# Shaping a nanobody against a LuxR-type helix-turn-helix protein

The surface this nanobody covers has two neighbouring parts. One is the target's N-terminal loop and the helix that follows it, and the other surrounds a short loop between helices near the C-terminus. The target is an HTH luxR-type domain-containing protein from unclassified Candidatus Gastranaerophilales, and the sequence shown may be just one domain of it.

Target sequence: MATKLTKREFDILMRACWSDADTANQLNLAPTTVRNYWVALFRKLQVNNKAMAAIKAMRLGLISIYHFII

Starting nanobody, 125 residues: QVQLVESGGGLVQAGGSLRLACIASGRTDDIVAAAWFRQAPGKEREFVAAIRFIVGRTYYGESVKGRFTISRDNAKNTVYLQMNRLKPEDTAVYFCAADTAYLIEPNNPKDYDFWGQGTQVTVSS

Co-folded model of the target and the binder:
Amino acid sequence: MATKLTKREFDILMRACWSDADTANQLNLAPTTVRNYWVALFRKLQVNNKAMAAIKAMRLGLISIYHFII
Amino acid sequence: QVQLVESGGGLVQAGGSLRLACIASGRTDDIVAAAWFRQAPGKEREFVAAIRFIVGRTYYGESVKGRFTISRDNAKNTVYLQMNRLKPEDTAVYFCAADTAYLIEPNNPKDYDFWGQGTQVTVSS
Repeated sequence: MATKLTKREFDILMRACWSDADTANQLNLAPTTVRNYWVALFRKLQVNNKAMAAIKAMRLGLISIYHFII
Repeated sequence: QVQLVESGGGLVQAGGSLRLACIASGRTDDIVAAAWFRQAPGKEREFVAAIRFIVGRTYYGESVKGRFTISRDNAKNTVYLQMNRLKPEDTAVYFCAADTAYLIEPNNPKDYDFWGQGTQVTVSS
């Protein structure tokens, strides 16, 4: 099963507070590509939105509140 | 790539202590977590401990909780396993493994791509 995040998925997760458009612009991706990364993140973290993804990732110890990009 | 070398294994009396080291070389900046696993003869590889480098969070197998401590020295690219109050059932080959891919669950040996050669720990009664 999907048991790990890719480096790109982690980069997307760090920008959970940003819009897909702003994330896409900074990472040189299409907005639809950013959305697809979020779909993968939601599946891997077993959540259905960005807020829950951020909370779940922190509870799992994958990231701290200080590592999210504001 | 990443190369891992374990050291510190040996023979010790029950109740004693050992400290294992896992020294990483190569592309060590890509490592985001490390783990220790152990394998006794005729058994499957068992999760012992893990540490995530970003947040410093540690994880332990139930059989070693309270007795073993995983830690990291970032300056030396080294991860340690302090093993206290050793028991004969701790006898195994201990392997370190490195994660470069942000594992969601750190306890499955099939998810790790980089492994050391193993070091033997023998605990006599």

Numbering is sequential along each chain and follows no antibody scheme. All structures and effects here come from computation, not from experiment.

At the start, the binder's CDR3 loop lies along target Thr3, Lys4 and Leu5, forming backbone hydrogen bonds and a salt bridge from binder Asp113 to target Lys4. CDR2 covers the stretch from target Arg59 to His67, and both loops touch target Phe10. Each mutant is made from, and compared with, the best design so far, called the current lead.

## 1. V55K

The V55K mutation is predicted to leave affinity about unchanged. In CDR2, Val55 rests against target Gly61, Ile63 and Ser64, whereas the longer lysine reaches target His67. Elsewhere, binder Arg52 gains a hydrogen bond to the target's Gly61 backbone and binder Asp99 a salt bridge to target Lys4, while binder Ala101 and Leu103 each lose a contact. Gains and losses may cancel, and the starting design remains the current lead.

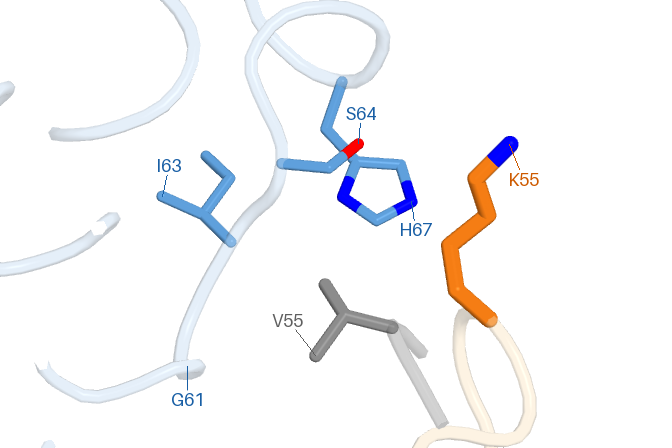
V55K is shown with the old side chain in gray, the new one in orange, and target Gly61, Ile63, Ser64 and His67 in blue. Each close-up shows one of several predicted models, with close polar atoms joined by dashes; the text follows the consensus of the predictions, so the two can differ.

## 2. V55N

If V55N is made, binding is expected to be poorer. Asparagine keeps only target Gly61 among valine's partners, and neighbouring binder Ile54 shifts from target Phe10 to Ile63. Unlike lysine, this short polar side chain finds no new partner to offset the lost packing, which may explain the difference. Val55 stays.

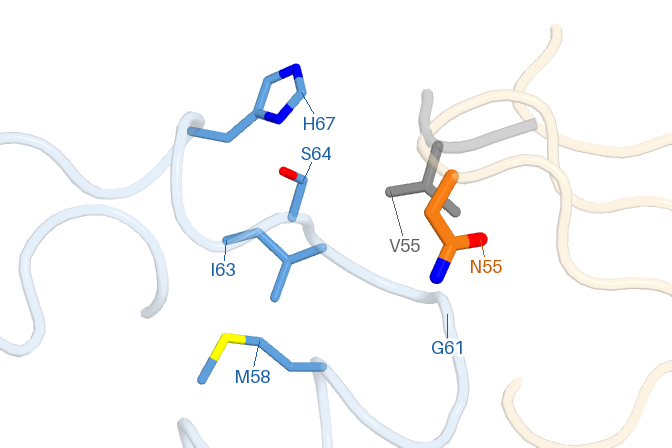
V55N is shown beside target Met58, Gly61, Ile63, Ser64 and His67.

## 3. P106V

The edit is P106V, and the predicted hold on the target is tighter. Neither proline nor valine at this CDR3 position makes a lasting contact with the target, so contacts do not explain the gain. Removing the proline ring might let the loop settle differently. This mutant becomes the current lead.

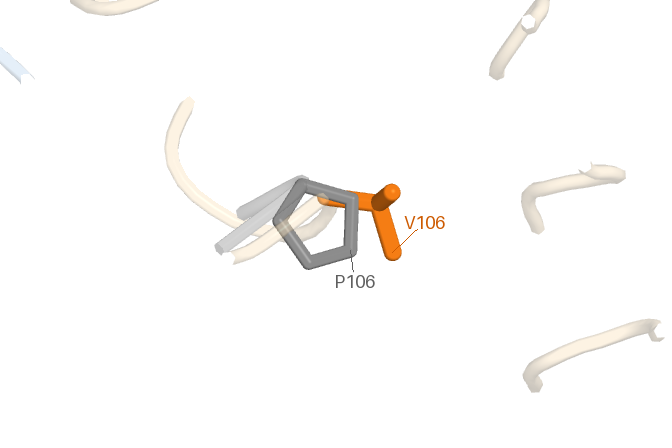
P106V is shown with no target residue near enough to draw.

## 4. L103G

The L103G variant's predicted affinity decreases. Leu103 in CDR3 lies against target Lys4, whose long hydrocarbon stem suits a nonpolar neighbour. Glycine only grazes target Thr3, Lys4 and Leu62, and binder Arg57 loses its contact with target Gly61. Lost packing and a floppier loop are both plausible costs, and Leu103 is retained.

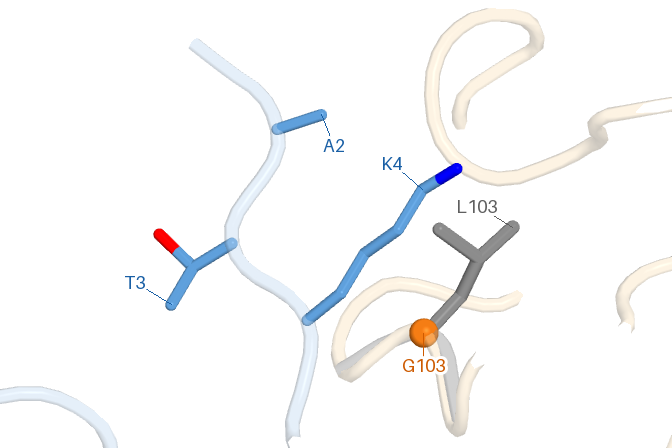
L103G is shown with target Ala2, Thr3 and Lys4.

## 5. Y102R

The Y102R variant's engagement with the target is expected to fade. In the current lead, Tyr102 of CDR3 nestles among target Leu5, Thr6, Lys7 and Phe10, and its backbone hydrogen bonds to that of Leu5. Arginine preserves the bond but loses Thr6 and Lys7, and binder Arg57 again leaves target Gly61. A flexible, charged chain probably fits this site less well than a flat ring. The edit is dropped.

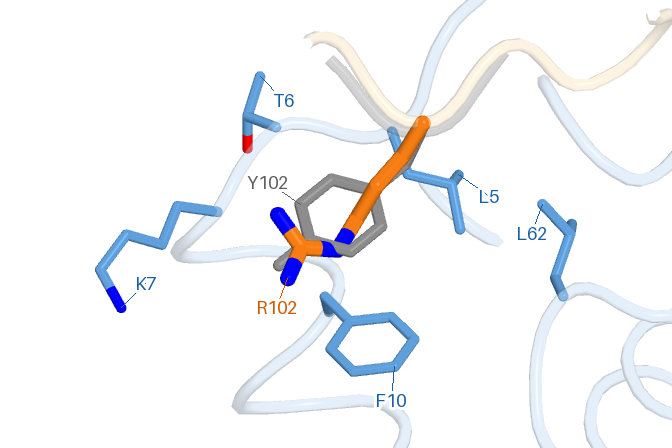
Y102R is shown among target Leu5, Thr6, Lys7, Phe10 and Leu62.

## 6. V32T

The V32T mutation is predicted to boost affinity greatly. Position 32 lies in CDR1, and neither valine nor the similarly sized, more polar threonine keeps a contact with the target. The differences appear in CDR3, where Asp99 gains a salt bridge to target Lys4 and Ala101 loses its backbone hydrogen bond to target Leu5.

An indirect effect on CDR3 seems likely, although the same exchange accompanies V55K without a net benefit, so the bridge may be only part of the reason. The current lead now carries V32T/P106V.

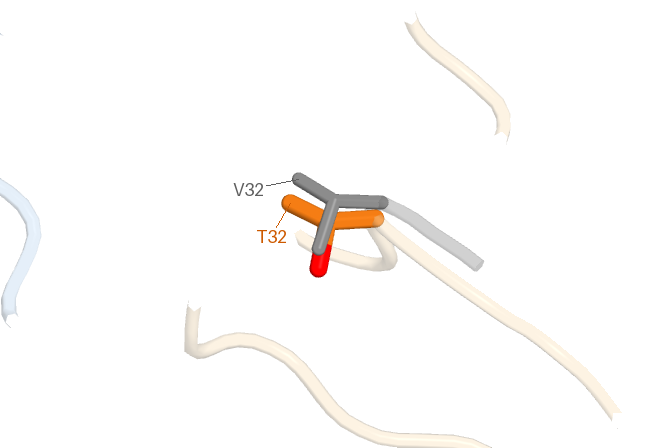
V32T is shown with no target residue within drawing range.

## 7. A34M

If A34M is made, binding is expected to be comparable. Methionine adds considerable bulk to this CDR1 position, but like alanine it has no stable partner on the target. The extra atoms appear to be accommodated without helping, and the current lead keeps Ala34.

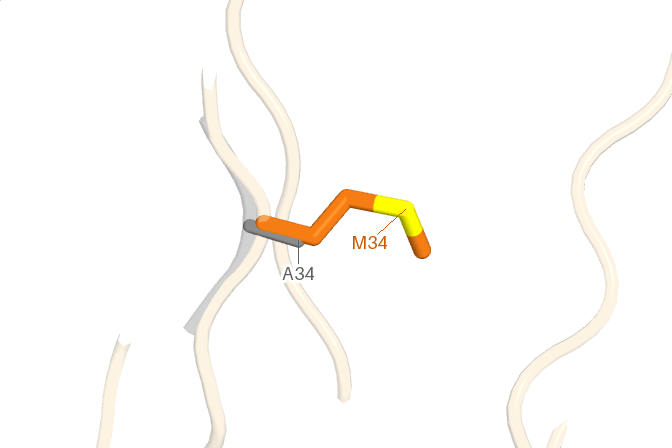
A34M is shown alone, as no target residue is close by.

## 8. D99F

With D99F, the binder's modelled hold on the target is much looser. Phenylalanine still touches target Lys4 but cannot form the salt bridge that aspartate makes from CDR3. Binder Ala101 and Leu103 also come away from that lysine, and binder Asp111 loses its backbone hydrogen bond to it. One bulky, uncharged ring thus seems to disturb a whole cluster of contacts. Asp99 stays.

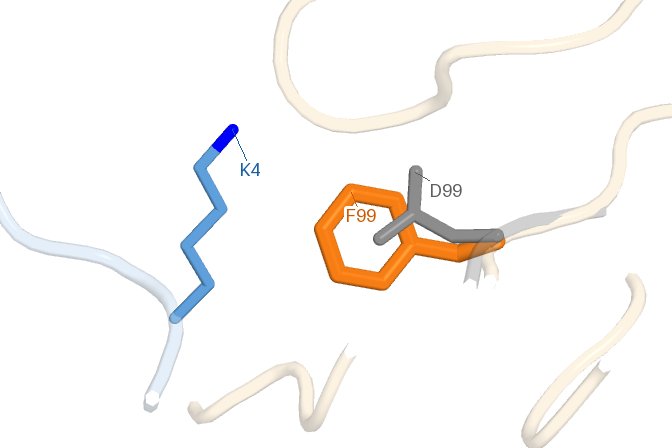
D99F is shown next to target Lys4.

## 9. D111G

The D111G variant's computed affinity is roughly maintained. Asp111 in CDR3 touches target Thr3 and hydrogen bonds to it, and glycine does neither. The backbone hydrogen bond to target Lys4 survives, however, which suggests that the side chain contributes little overall. The current lead is unchanged.

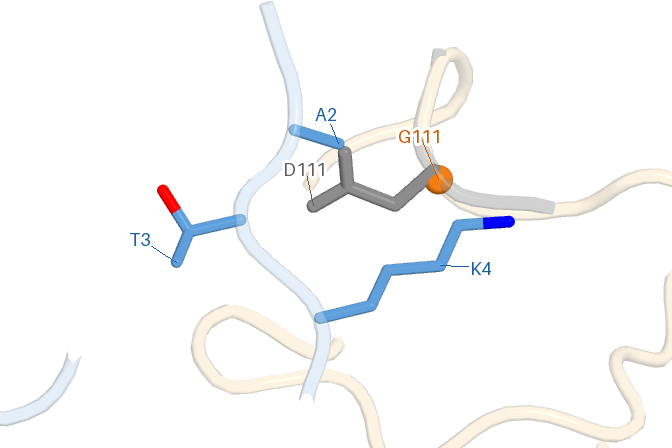
D111G is shown near target Ala2, Thr3 and Lys4.

## 10. L103F

The L103F variant's engagement with the target is predicted to weaken. Phenylalanine leans on target Lys4 as leucine does, so the contacts alone give no reason. Since glycine also fares worse, this CDR3 site may prefer leucine's intermediate size and branched shape. The edit is not kept.

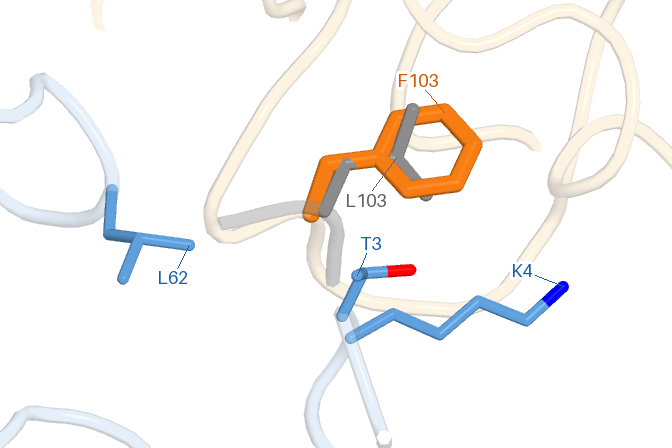
L103F is shown with target Thr3, Lys4 and Leu62.

## 11. Y102D

The Y102D mutation is predicted to compromise affinity severely. Aspartate retains the backbone hydrogen bond to target Leu5, but of tyrosine's four packing partners only target Phe10 remains. A short carboxylate covers little surface and is probably costly to place beside nonpolar groups. It forms no salt bridge with nearby target Lys7 in return. Tyr102 stays.

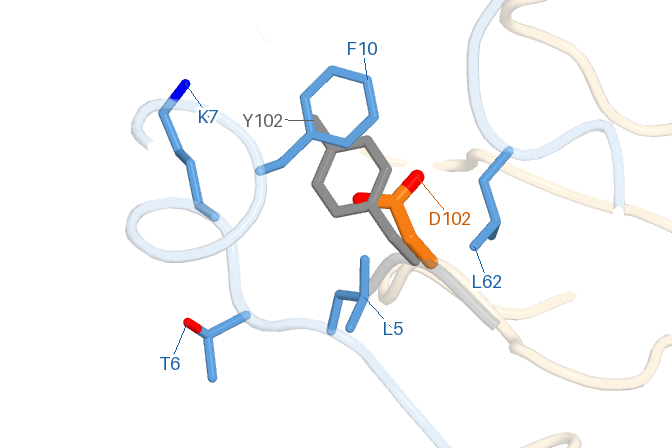
Y102D is shown against target Leu5, Thr6, Lys7, Phe10 and Leu62.

## 12. Y102F

If Y102F is made, predicted binding is about the same. Phenylalanine is tyrosine without the hydroxyl, and it preserves the backbone hydrogen bond along with the packing against target Leu5, Lys7 and Phe10. Only target Thr6 is lost. This comparison points to the ring as the useful part of the side chain. With no gain, the current lead keeps tyrosine.

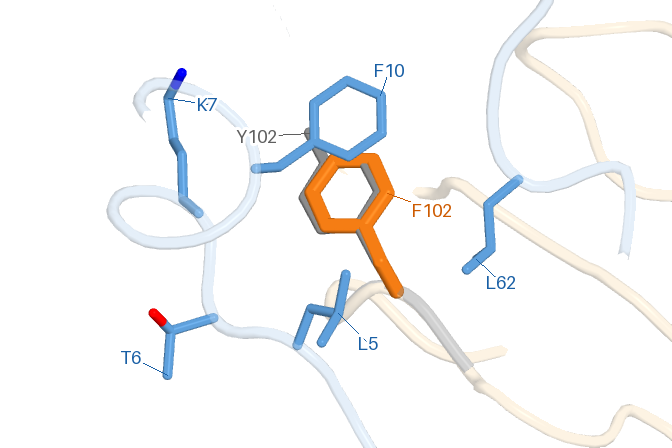
Y102F is shown beside target Leu5, Thr6, Lys7, Phe10 and Leu62.

## 13. D99R

The edit is D99R, and the predicted hold on the target is far looser. The mutant cannot be placed on the target reliably, so its contacts are unknown. Replacing the acidic partner of target Lys4 with a long, positive side chain would remove the salt bridge and could add repulsion. The current lead retains Asp99.

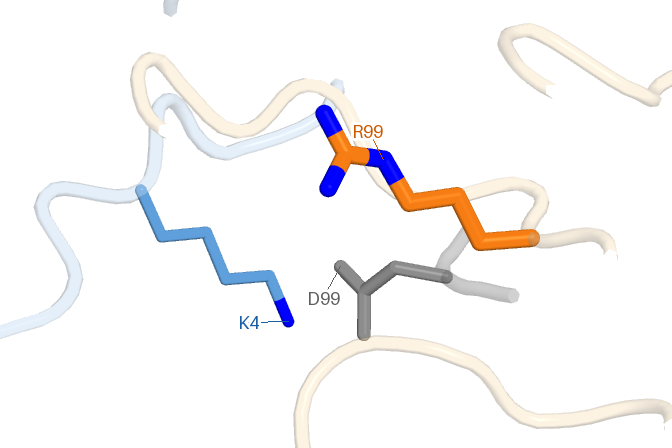
D99R is shown with target Lys4.

## 14. I54H

The I54H variant's predicted affinity holds about level. Ile54 in CDR2 touches target Phe10 and His67, while histidine keeps only Phe10. Binder Arg52 gains a hydrogen bond to the target's Gly61 backbone, but binder Val55 leaves target Ser64 and binder Tyr102 leaves target Thr6. These shifts appear to balance, and the edit is not carried forward.

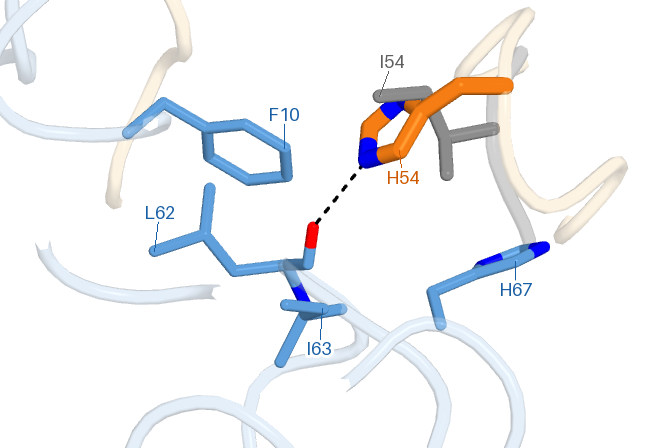
I54H is shown among target Phe10, Leu62, Ile63 and His67.

## 15. Y59T

The Y59T variant's engagement with the target is expected to remain steady. Binder Tyr59 in CDR2 hydrogen bonds to the backbone of target Leu60, and the shorter threonine makes no persistent contact. The bond may be dispensable because binder Arg52 also holds that backbone, or because water can replace it. The current lead stands.

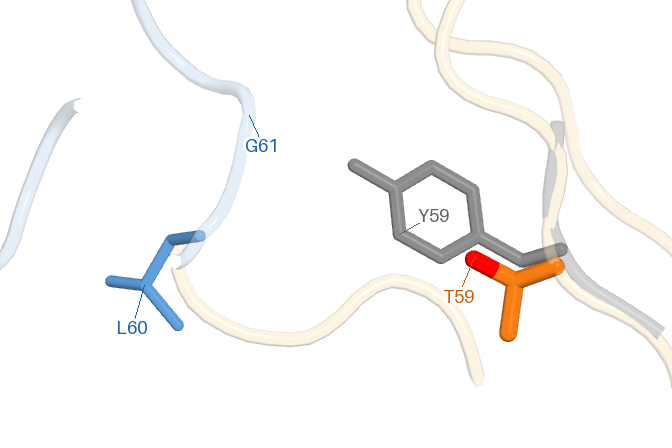
Y59T is shown near target Leu60 and Gly61.

## 16. L103Y

The L103Y mutation sharply reduces predicted affinity. Tyrosine gives up leucine's contact with target Lys4 and settles against target Leu5, Leu60 and Leu62, adding a backbone hydrogen bond to Leu5. Binder Asp111 meanwhile loses its hydrogen bond to target Thr3. The large side chain may push CDR3 into a less favorable arrangement, so having more partners need not mean a better fit. Leu103 stays.

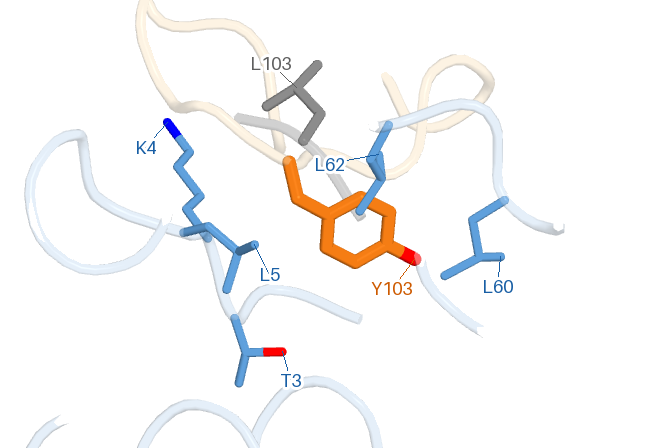
L103Y is shown with target Thr3, Lys4, Leu5, Leu60 and Leu62.

## 17. Y102Q

If Y102Q is made, binding is expected to be much poorer. Glutamine maintains the backbone hydrogen bond and still touches target Leu5 and Phe10, but loses target Thr6 and Lys7. Because glutamine is neutral, unwanted charge cannot be the whole problem at this position, and loss of the ring is the likelier common cause. The edit is set aside.

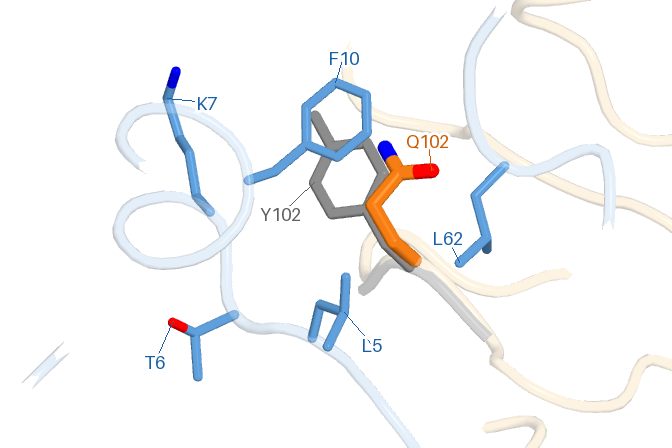
Y102Q is shown near target Leu5, Thr6, Lys7, Phe10 and Leu62.

## 18. Y102E

With Y102E, the computed hold on the target is much looser. Glutamate keeps the same contacts as glutamine, with target Leu5 and Phe10. Although it reaches farther than aspartate, it too makes no salt bridge to target Lys7. An opposite charge nearby apparently cannot make up for aromatic packing, and Tyr102 is retained.

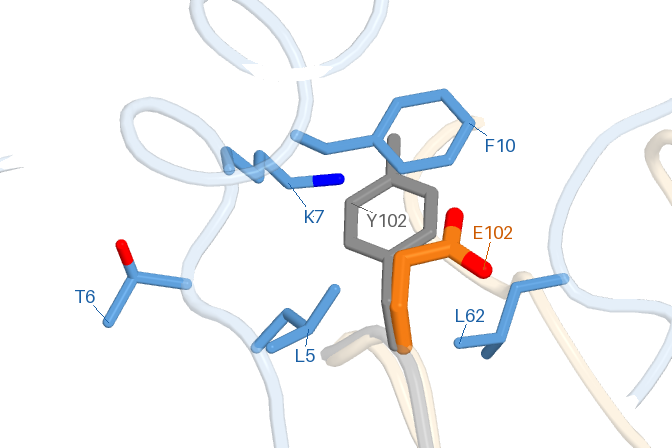
Y102E is shown with target Leu5, Thr6, Lys7, Phe10 and Leu62.

## 19. I54F

The I54F variant's predicted affinity increases. Phenylalanine preserves isoleucine's contacts with target Phe10 and His67 and adds target Ile63. Binder Val55 loses target Ser64 and binder Tyr102 loses target Thr6, just as with I54H. The broad nonpolar ring probably covers this largely hydrophobic patch better than either isoleucine or the smaller, more polar histidine ring. This mutant becomes the current lead.

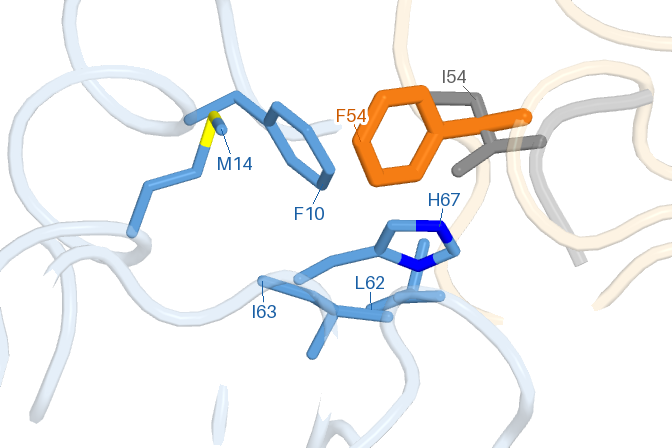
I54F is shown among target Phe10, Met14, Leu62, Ile63 and His67.

## What this target wants from a binder

The best design overall is V32T/I54F/P106V. It is predicted to bind far better than the starting nanobody, and its interface is modelled with confidence.

Final sequence: QVQLVESGGGLVQAGGSLRLACIASGRTDDITAAAWFRQAPGKEREFVAAIRFFVGRTYYGESVKGRFTISRDNAKNTVYLQMNRLKPEDTAVYFCAADTAYLIEVNNPKDYDFWGQGTQVTVSS

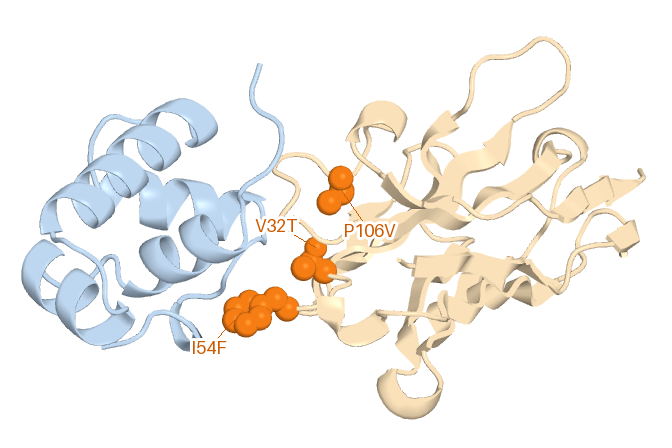
The final complex is shown with the target in pale blue, the binder in pale orange and the V32T/I54F/P106V side chains as orange spheres.

The predictions favor a CDR3 that pairs its backbone with the target's N-terminal loop, through binder Tyr102 and Ile104, and surrounds target Lys4. Binder Asp99 and Asp113 meet that lysine's charge, while binder Ala101 and Leu103 pack against it. At binder position 99, the acid is strongly preferred to phenylalanine or arginine. At position 103, leucine does better than glycine or either aromatic residue tried.

They also favor two aromatic rings against target Phe10. Binder position 102 accepts tyrosine or phenylalanine, both of which also reach target Lys7, whereas arginine, and especially aspartate, glutamate and glutamine, are best avoided. At binder position 54, phenylalanine is the best of those tried. Next door, position 55 tolerates valine or lysine but fares worse with asparagine.

Binder Arg52 and Arg57 hydrogen bond to the target's backbone, though no edit tests their importance, and the side chains of binder Tyr59 and Asp111 each appear replaceable. Finally, the predictions favor threonine at binder position 32 and valine at 106. Neither makes a lasting contact with the target, so their benefit probably lies in how they support the loops that do.